Side-chain swaps in a nanobody against an archaeal C_GCAxxG_C_C family protein

The target is a C_GCAxxG_C_C family protein, or possibly one domain of it, from a Candidatus Bathyarchaeota archaeon. Its site combines a hydrophobic N-terminal tail with neighbouring helices and loops bearing aromatic and charged side chains. All structures and binding effects described here were computed, and none was measured.

Target sequence: MLLMLTDKTKGMLVNKALHYFNVEGWNCAESVYMAIFLDYYGMNVTPKTVSAYGGGIARTGSICGAVNVGVMAISQRFGRESVRQHPSHTQRPVLAFLKQIVSEFGAINCSQITKCQLSKLEGIREFRNGNVKENVCTPLLRKVVETFLYVVEE

Starting nanobody: QVQLQESGGGLVQAGGSLRLSCTASGRTSGILQMGWFRQAPGKDREFVAAILRSGIPTDNAGSVKGRFTISRDNAKNTVYLQMNSLKPEDTAVYYCAARVPGPDSSGRDTNYWGQGTQVTVSS

In silico complex, binder last:
């Protein structure tokens, strides 16, 4: 008989990410990082090392910060300890995770998912005026944490 | 690689309280989750409560909801089960468990178990 997480506890972890993002004002990368590395893994860390991942890496519209941290989180669980270990044991769960993100959001890049060029003032204004944080990024953070938990717990 | 030592069991009257402790030793840095199971005479082992390394309680069995509280002290590698409003049906051997993740995506997680501590609730 194995200790396992219930759906209630998985929901609590998702809600912590959303609370960091929507209430405390952390960016997407920082919010997912704390919900997973601090609250799930129990590591004594701050989100400092991922602060620049917001806006698809410093607002350049590259890979979504939440998605990037999801990959880091899977690597924390399954990453290899030696070059003699086969990398597929980490890559396979990451590919499954990315497939789920693409299936729901159509891409993994911030600019493609949000349809906003956050490197430009016009894109930042479009992001705010379209409530993109609430309508796009919040569901995305939920999906990232849920899919991470599915991949590592099941 | 992980050893668990329970303590705090004993005999108590119905309505009373006990606090169980479980201290982990060995390779404790890999423990993701700790918790408690119990086994009454003639019954299967059943889940009681669990807590993540972060201190987030993950589960409580419905039969003990509101009466038992799980907590942990990471500096001491110890988890506690505070048992209040004890009933004769809580009489069981209480086992500590520690979940350790498998080595990679092809491996399964493992529980390590303590030896158990007897709790007896008299009417």

Residues are numbered sequentially along each chain, without an antibody numbering scheme. Every swap was made in the nanobody, and each variant was compared with the working design, the best one up to that point.

1. The swap p.Leu52Ile changed a CDR2 leucine that rested against target Tyr40. The variant came out behind in the prediction and was dropped. Ile52 touched target Leu5 instead, suggesting that branching nearer the backbone made the aromatic ring harder to reach.

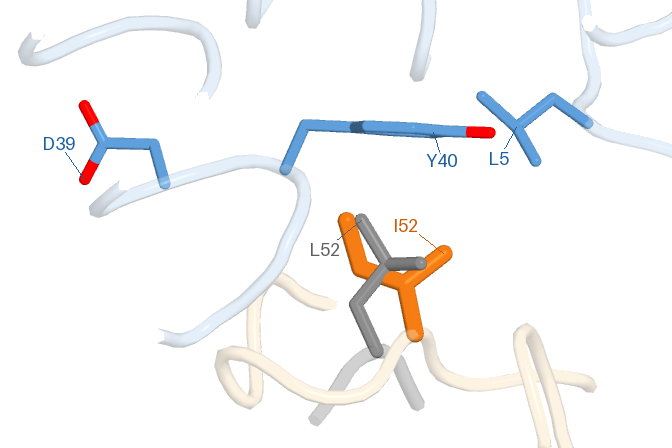
The p.Leu52Ile swap, with the old side chain in gray, the new one in orange and target Leu5, Asp39 and Tyr40 in blue. These views use one predicted model apiece and draw its polar contacts as dashes; the text counts only contacts that most of the models share.

2. In CDR2, p.Arg53Gly removed a side chain lying against target Gly42. Predicted binding hardly changed, and the working design stood. Gly53 only grazed that residue, while binder Gln33 reached target Leu5 and binder Ser105 gained a hydrogen bond to target His89. The arginine seemed dispensable.

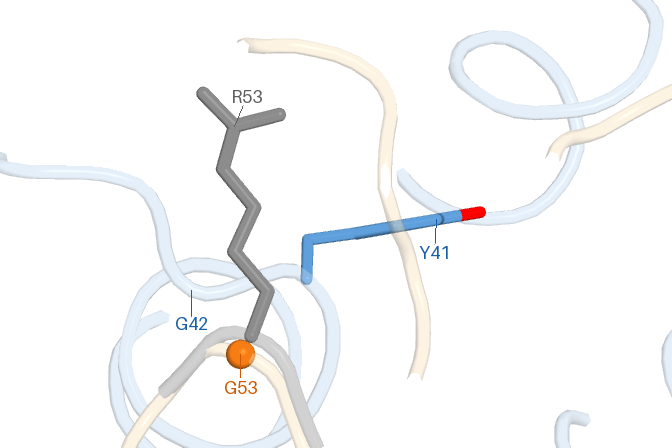
The p.Arg53Gly swap near target Tyr41 and Gly42.

3. The combination p.Gln33Trp + p.Asp109Phe + p.Asn111Ile altered CDR1 and CDR3. Gln33 had touched target Leu3, Asp109 had formed a salt bridge with target Arg77, and Asn111 had hydrogen-bonded to the backbone of target Met1 and Leu3. This poorer predicted binder was set aside. Trp33 spanned target Leu3, Met4 and Leu5, but the salt bridge and hydrogen bonds vanished. Those losses may have outweighed the added hydrophobic contact, though no swap was isolated.

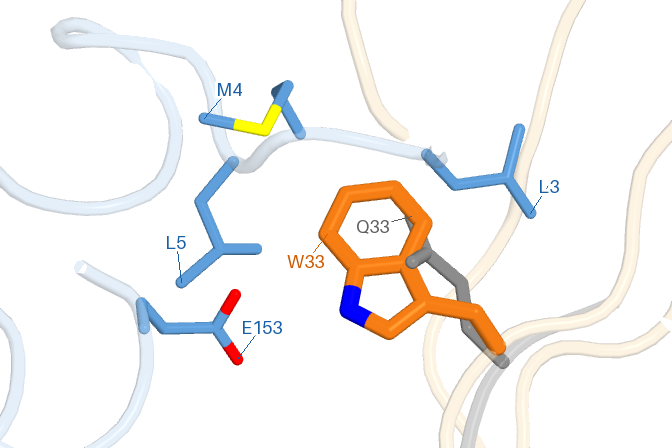
The p.Gln33Trp swap among target Leu3, Met4, Leu5 and Glu153.

4. With p.Ser105Gly, CDR3 gave up a serine that touched target Phe78, His89 and Pro93 and hydrogen-bonded to the His89 backbone. The prediction stayed about level, and the swap was not adopted. Gly105 merely brushed target His89, so the serine's contacts apparently contributed little.

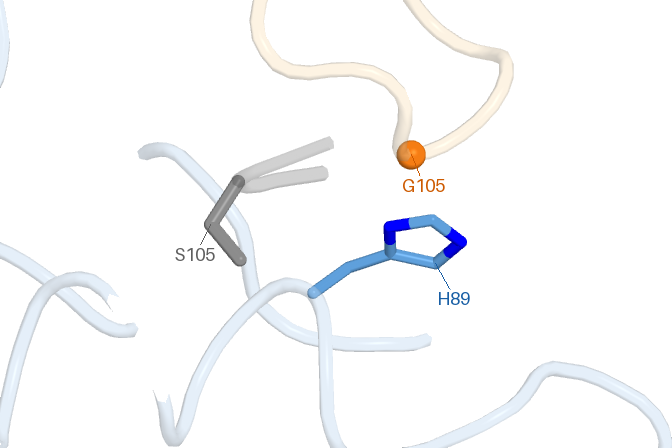
The p.Ser105Gly swap beside target His89, with the old binder overlaid on the new pose.

5. Next came p.Asp59Asn + p.Arg99Leu + p.Thr110Ile. Asp59 in CDR2 had touched target Thr6. In CDR3, Arg99 had lain along target Leu2 and Leu3 and paired with target Glu153, while Thr110 had skimmed target Leu2. By the model, the variant was far less likely to bind, and it was discarded. It could not be placed reliably, so the lost salt bridge was only a suspected cause.

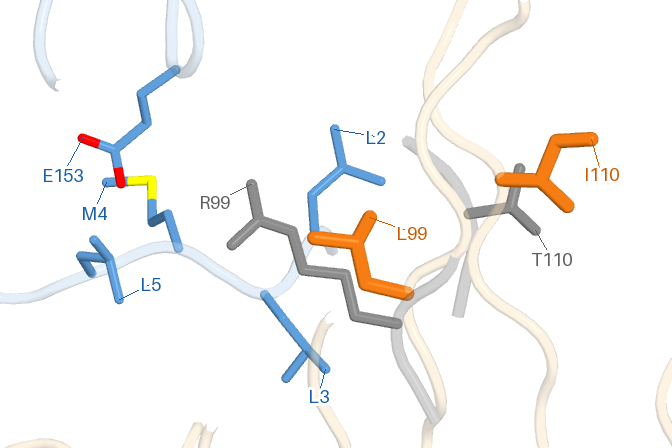
The p.Arg99Leu and p.Thr110Ile swaps with target Leu2 through Leu5 and Glu153.

6. The CDR3 swaps p.Ala97Trp + p.Arg99His + p.Asp104Tyr replaced an alanine against target Leu3, the arginine paired with target Glu153 and an aspartate against target His89. Together they were predicted to impair binding severely and were not kept. No dependable pose emerged. Tryptophan might have crowded the tail, and histidine, shorter and mostly neutral, would be a weak substitute in a salt bridge.

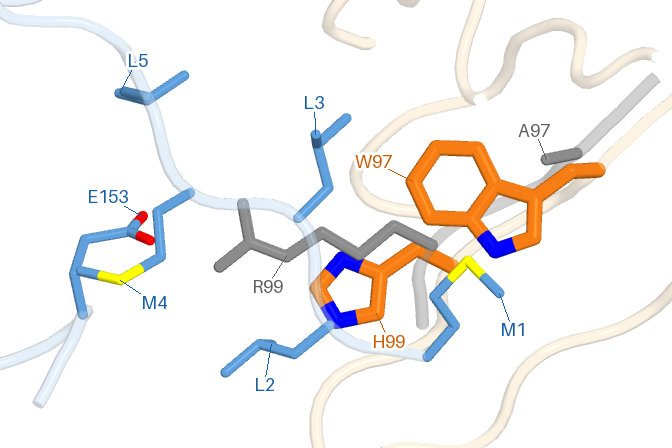
The p.Arg99His and p.Ala97Trp swaps with target Met1 through Leu5 and Glu153.

7. In CDR1, p.Gln33Met replaced the polar side chain beside target Leu3. The variant came out ahead in the prediction and became the working design. Met33 lay across target Leu3, Met4 and Leu5, although binder Thr58 left target Thr9. A flexible, nonpolar chain probably suited this greasy stretch. Tryptophan had reached the same residues in variant 3, where its companion swaps obscured its effect.

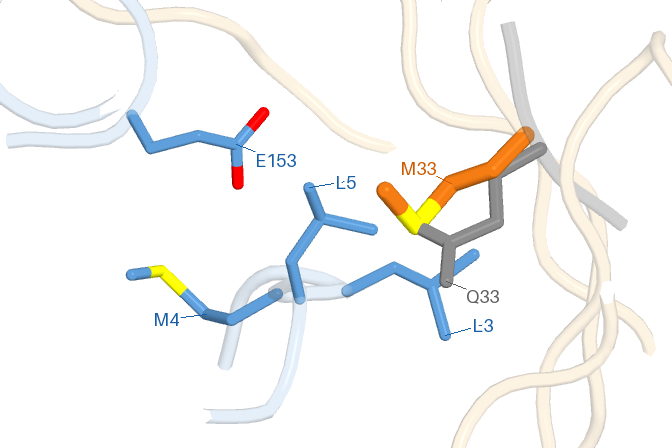
The p.Gln33Met swap among target Leu3, Met4, Leu5 and Glu153.

8. The swap p.Pro101Leu changed a CDR3 proline that leaned on target Arg77. It was predicted to improve binding and joined Met33 in the working design. Leu101 kept that contact, while binder Leu32 met target Tyr40, binder Ile56 met target Met12 and binder Arg53 hydrogen-bonded to the backbone of target Tyr41. Releasing the proline's constraint may have let the loops settle more closely.

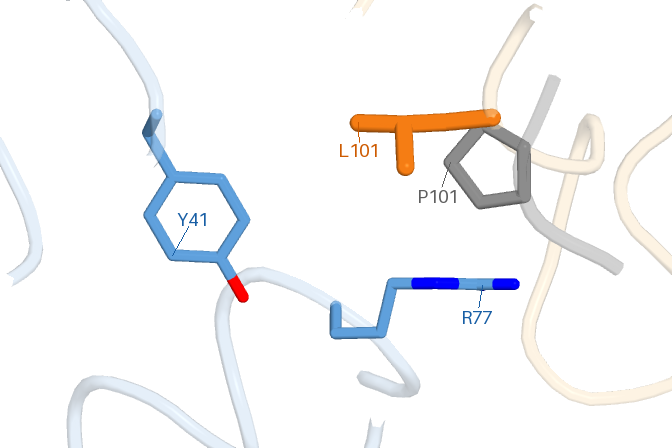
The p.Pro101Leu swap near target Tyr41 and Arg77.

9. Next door, p.Gly102Pro replaced a glycine that by then only grazed target Arg77. The variant drew level in the prediction and was left behind. Pro102 and the backbone of binder Gly107 engaged that arginine, but binder Leu101 lost it, so gains and losses seemed to cancel.

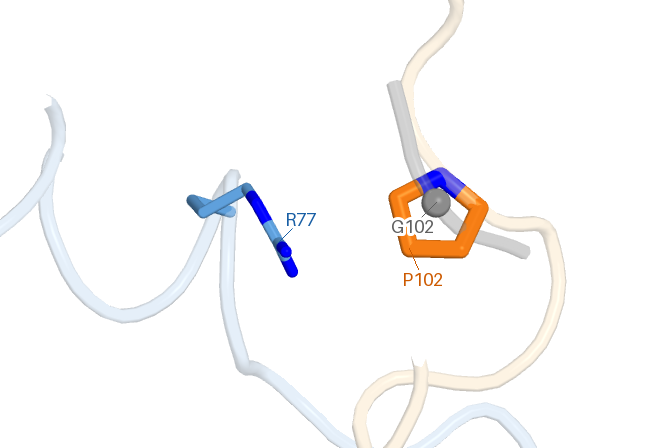
The p.Gly102Pro swap beside target Arg77.

10. The set p.Leu32Ser + p.Arg99Leu + p.Pro103Lys changed a CDR1 leucine against target Tyr40 and Tyr41, the arginine holding the target's tail and Glu153, and a CDR3 proline with no lasting contact. The result, a far poorer predicted binder, was rejected. Ser32 lost both tyrosines, Leu99 retained only nonpolar contact with target Leu3, and Lys103 scarcely reached target Arg77. Losing the aromatic contacts, the salt bridge or both could explain the decline.

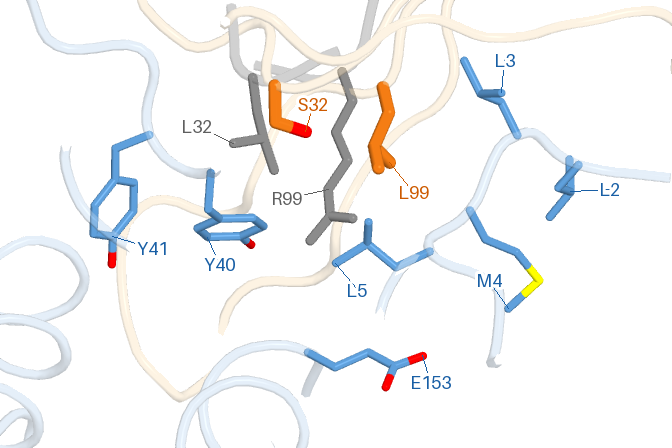
The p.Arg99Leu and p.Leu32Ser swaps with target Leu2 through Leu5, Tyr40, Tyr41 and Glu153.

11. On its own, p.Pro103Gly replaced that same unengaged proline. Predicted binding was essentially unchanged, so proline stayed. Gly103 made no lasting contact either, and although binder Ser105 slipped off target Phe78 and His89, this part of the loop appeared tolerant.

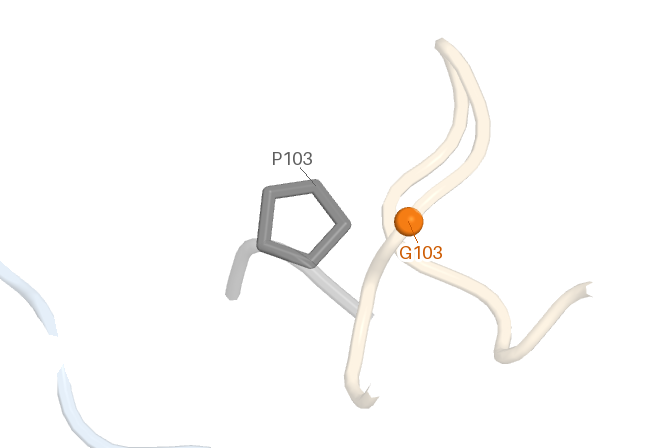
The p.Pro103Gly swap, with the old binder overlaid on the new pose and no target residue close enough to draw.

12. In CDR2, p.Thr58Ile changed a threonine touching target Thr6. The model found it about equally likely to bind, and it was not retained. Ile58 reached target Leu5, Thr6 and Thr9, but the backbone of binder Pro57 lost its hydrogen bond to Thr9, perhaps offsetting the gain.

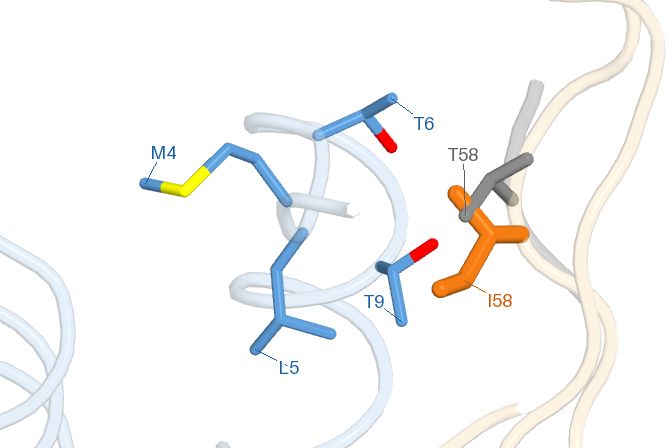
The p.Thr58Ile swap among target Met4, Leu5, Thr6 and Thr9.

13. The swap p.Asp59His removed an aspartate that now formed a salt bridge with target Lys8. The prediction barely moved, and aspartate remained. His59 had no stable partner, but binder Thr58 gained hydrogen bonds to target Thr6 and Thr9. These may have compensated, or the bridge may have been worth little.

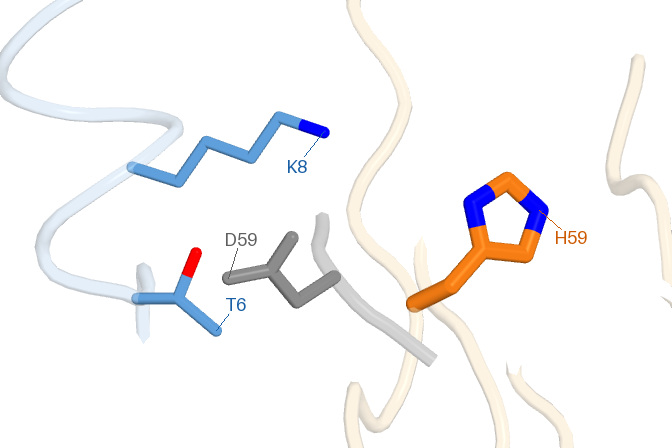
The p.Asp59His swap near target Thr6 and Lys8.

14. In CDR1, p.Gly35His added a side chain where glycine had just brushed target Leu3. The variant came out far behind in the prediction and was abandoned. His35 contacted that leucine, but binder Met33 lost target Leu3 and Met4, and binder Leu32 lost target Tyr41. The ring probably took up room that the tail needed.

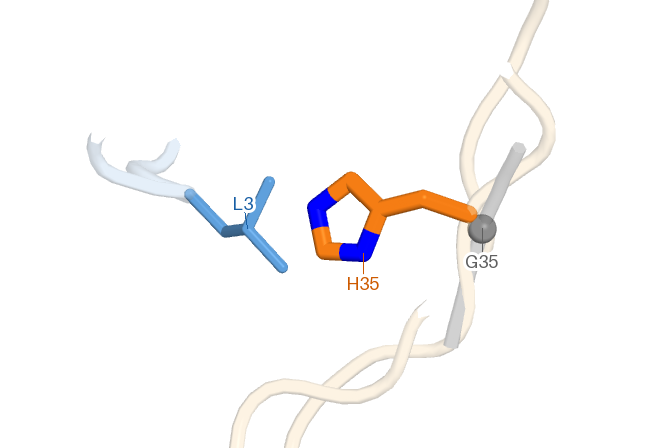
The p.Gly35His swap beside target Leu3.

15. The combination p.Arg53Lys + p.Pro103Arg + p.Ser105Gly replaced an arginine hydrogen-bonded to the backbone of target Tyr41, the unengaged proline and a serine against target Phe78 and His89. It roughly tied in the prediction and was not carried forward. Lys53 touched target Gly42, Arg103 formed a salt bridge with target Glu81, and Gly105 made only glancing contacts. The new charge pair may have added little or balanced the losses.

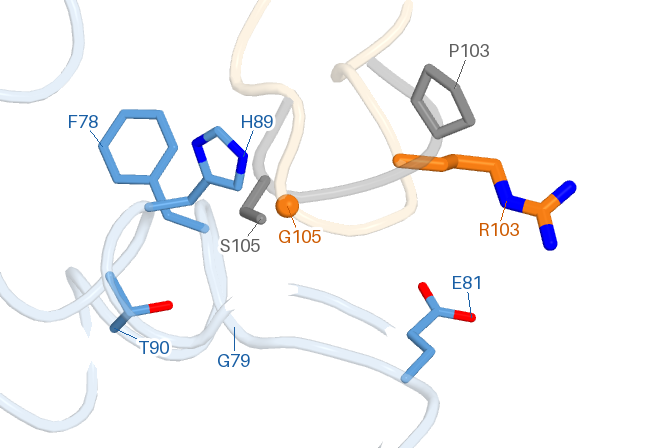
The p.Ser105Gly and p.Pro103Arg swaps with target Phe78, Gly79, Glu81, His89 and Thr90.

16. In CDR2, p.Ile56Leu reshaped a side chain nestled against target Met12, Lys16 and Asp39. It was a comparable predicted binder, and isoleucine was kept. Leu56 touched target Leu13 and Lys16, suggesting that this helical surface accepted either nonpolar shape.

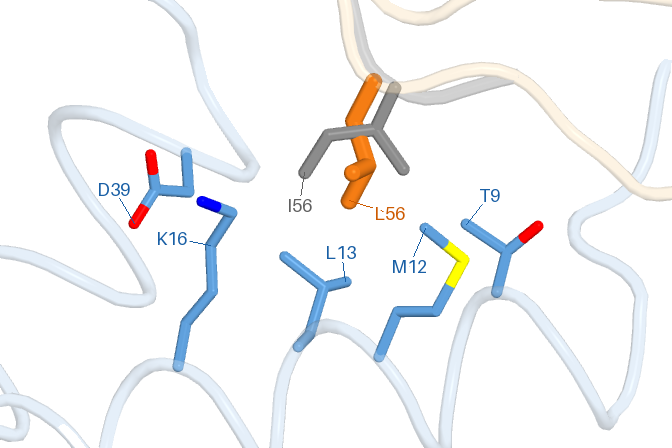
The p.Ile56Leu swap among target Thr9, Met12, Leu13, Lys16 and Asp39.

17. The set p.Arg53Lys + p.Ser105Gly + p.Gly107Glu changed the arginine at the backbone of target Tyr41, the serine against target Phe78 and His89, and a CDR3 glycine grazing target Arg77. By the model, this variant was more likely to bind, and it became the working design. Lys53 touched target Gly42, Gly105 hydrogen-bonded backbone to backbone with target Phe78, and binder Glu107 and Asp104 made backbone hydrogen bonds to target Arg77. Binder Leu101 left that arginine. Comparison with variant 15 hinted that Glu107 helped seat the loop, but it was never tried alone and showed no salt bridge.

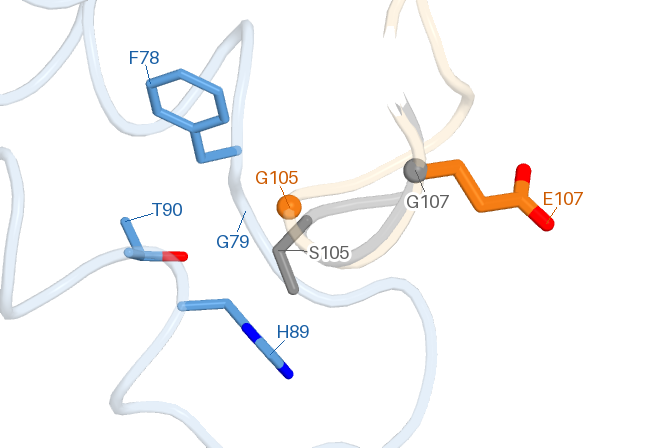
The p.Ser105Gly and p.Gly107Glu swaps with target Phe78, Gly79, His89 and Thr90.

Variant 17 was the best overall, carrying p.Gln33Met + p.Arg53Lys + p.Pro101Leu + p.Ser105Gly + p.Gly107Glu. It was a far better predicted binder than the starting nanobody, with a confidently modelled interface.

Final nanobody: QVQLQESGGGLVQAGGSLRLSCTASGRTSGILMMGWFRQAPGKDREFVAAILKSGIPTDNAGSVKGRFTISRDNAKNTVYLQMNSLKPEDTAVYYCAARVLGPDGSERDTNYWGQGTQVTVSS

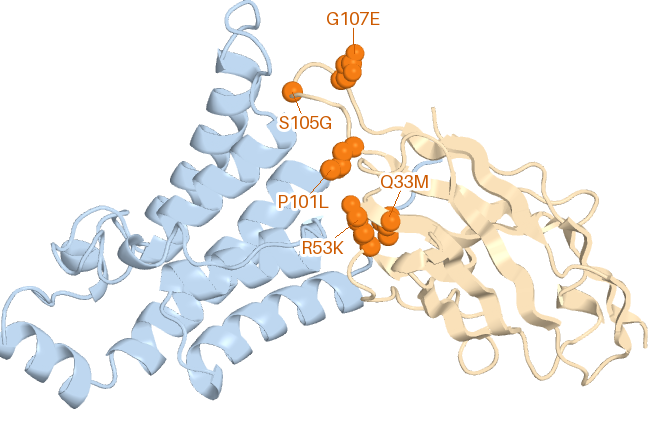
The whole final complex, with the target in pale blue, the binder in pale orange and side chains that differ from the start as orange spheres.

For this target, the predictions favored a roomy, nonpolar cradle for the tail from Met1 to Leu5. Binder Met33, Phe37, Phe47 and Ala97 lined it, and Gly35 left space. Around it, binder Arg99 paired with target Glu153, Asp109 paired with target Arg77, and Asn111 hydrogen-bonded to the tail's backbone. Every variant lacking Arg99 fared far worse in the model, although each carried other swaps too.

At target Tyr40 and Tyr41, the predictions favored leucines at binder positions 32, 52 and 101. Near target Arg77 and Phe78, they favored a CDR3 able to make backbone hydrogen bonds, as the loop with Gly105 and Glu107 did. Binder positions 53, 56, 58, 59, 102 and 103 tolerated the single swaps tried. The changes to avoid, by the model, were bulk at position 35, isoleucine at 52 and combinations that traded the polar anchors around the tail for hydrophobic side chains.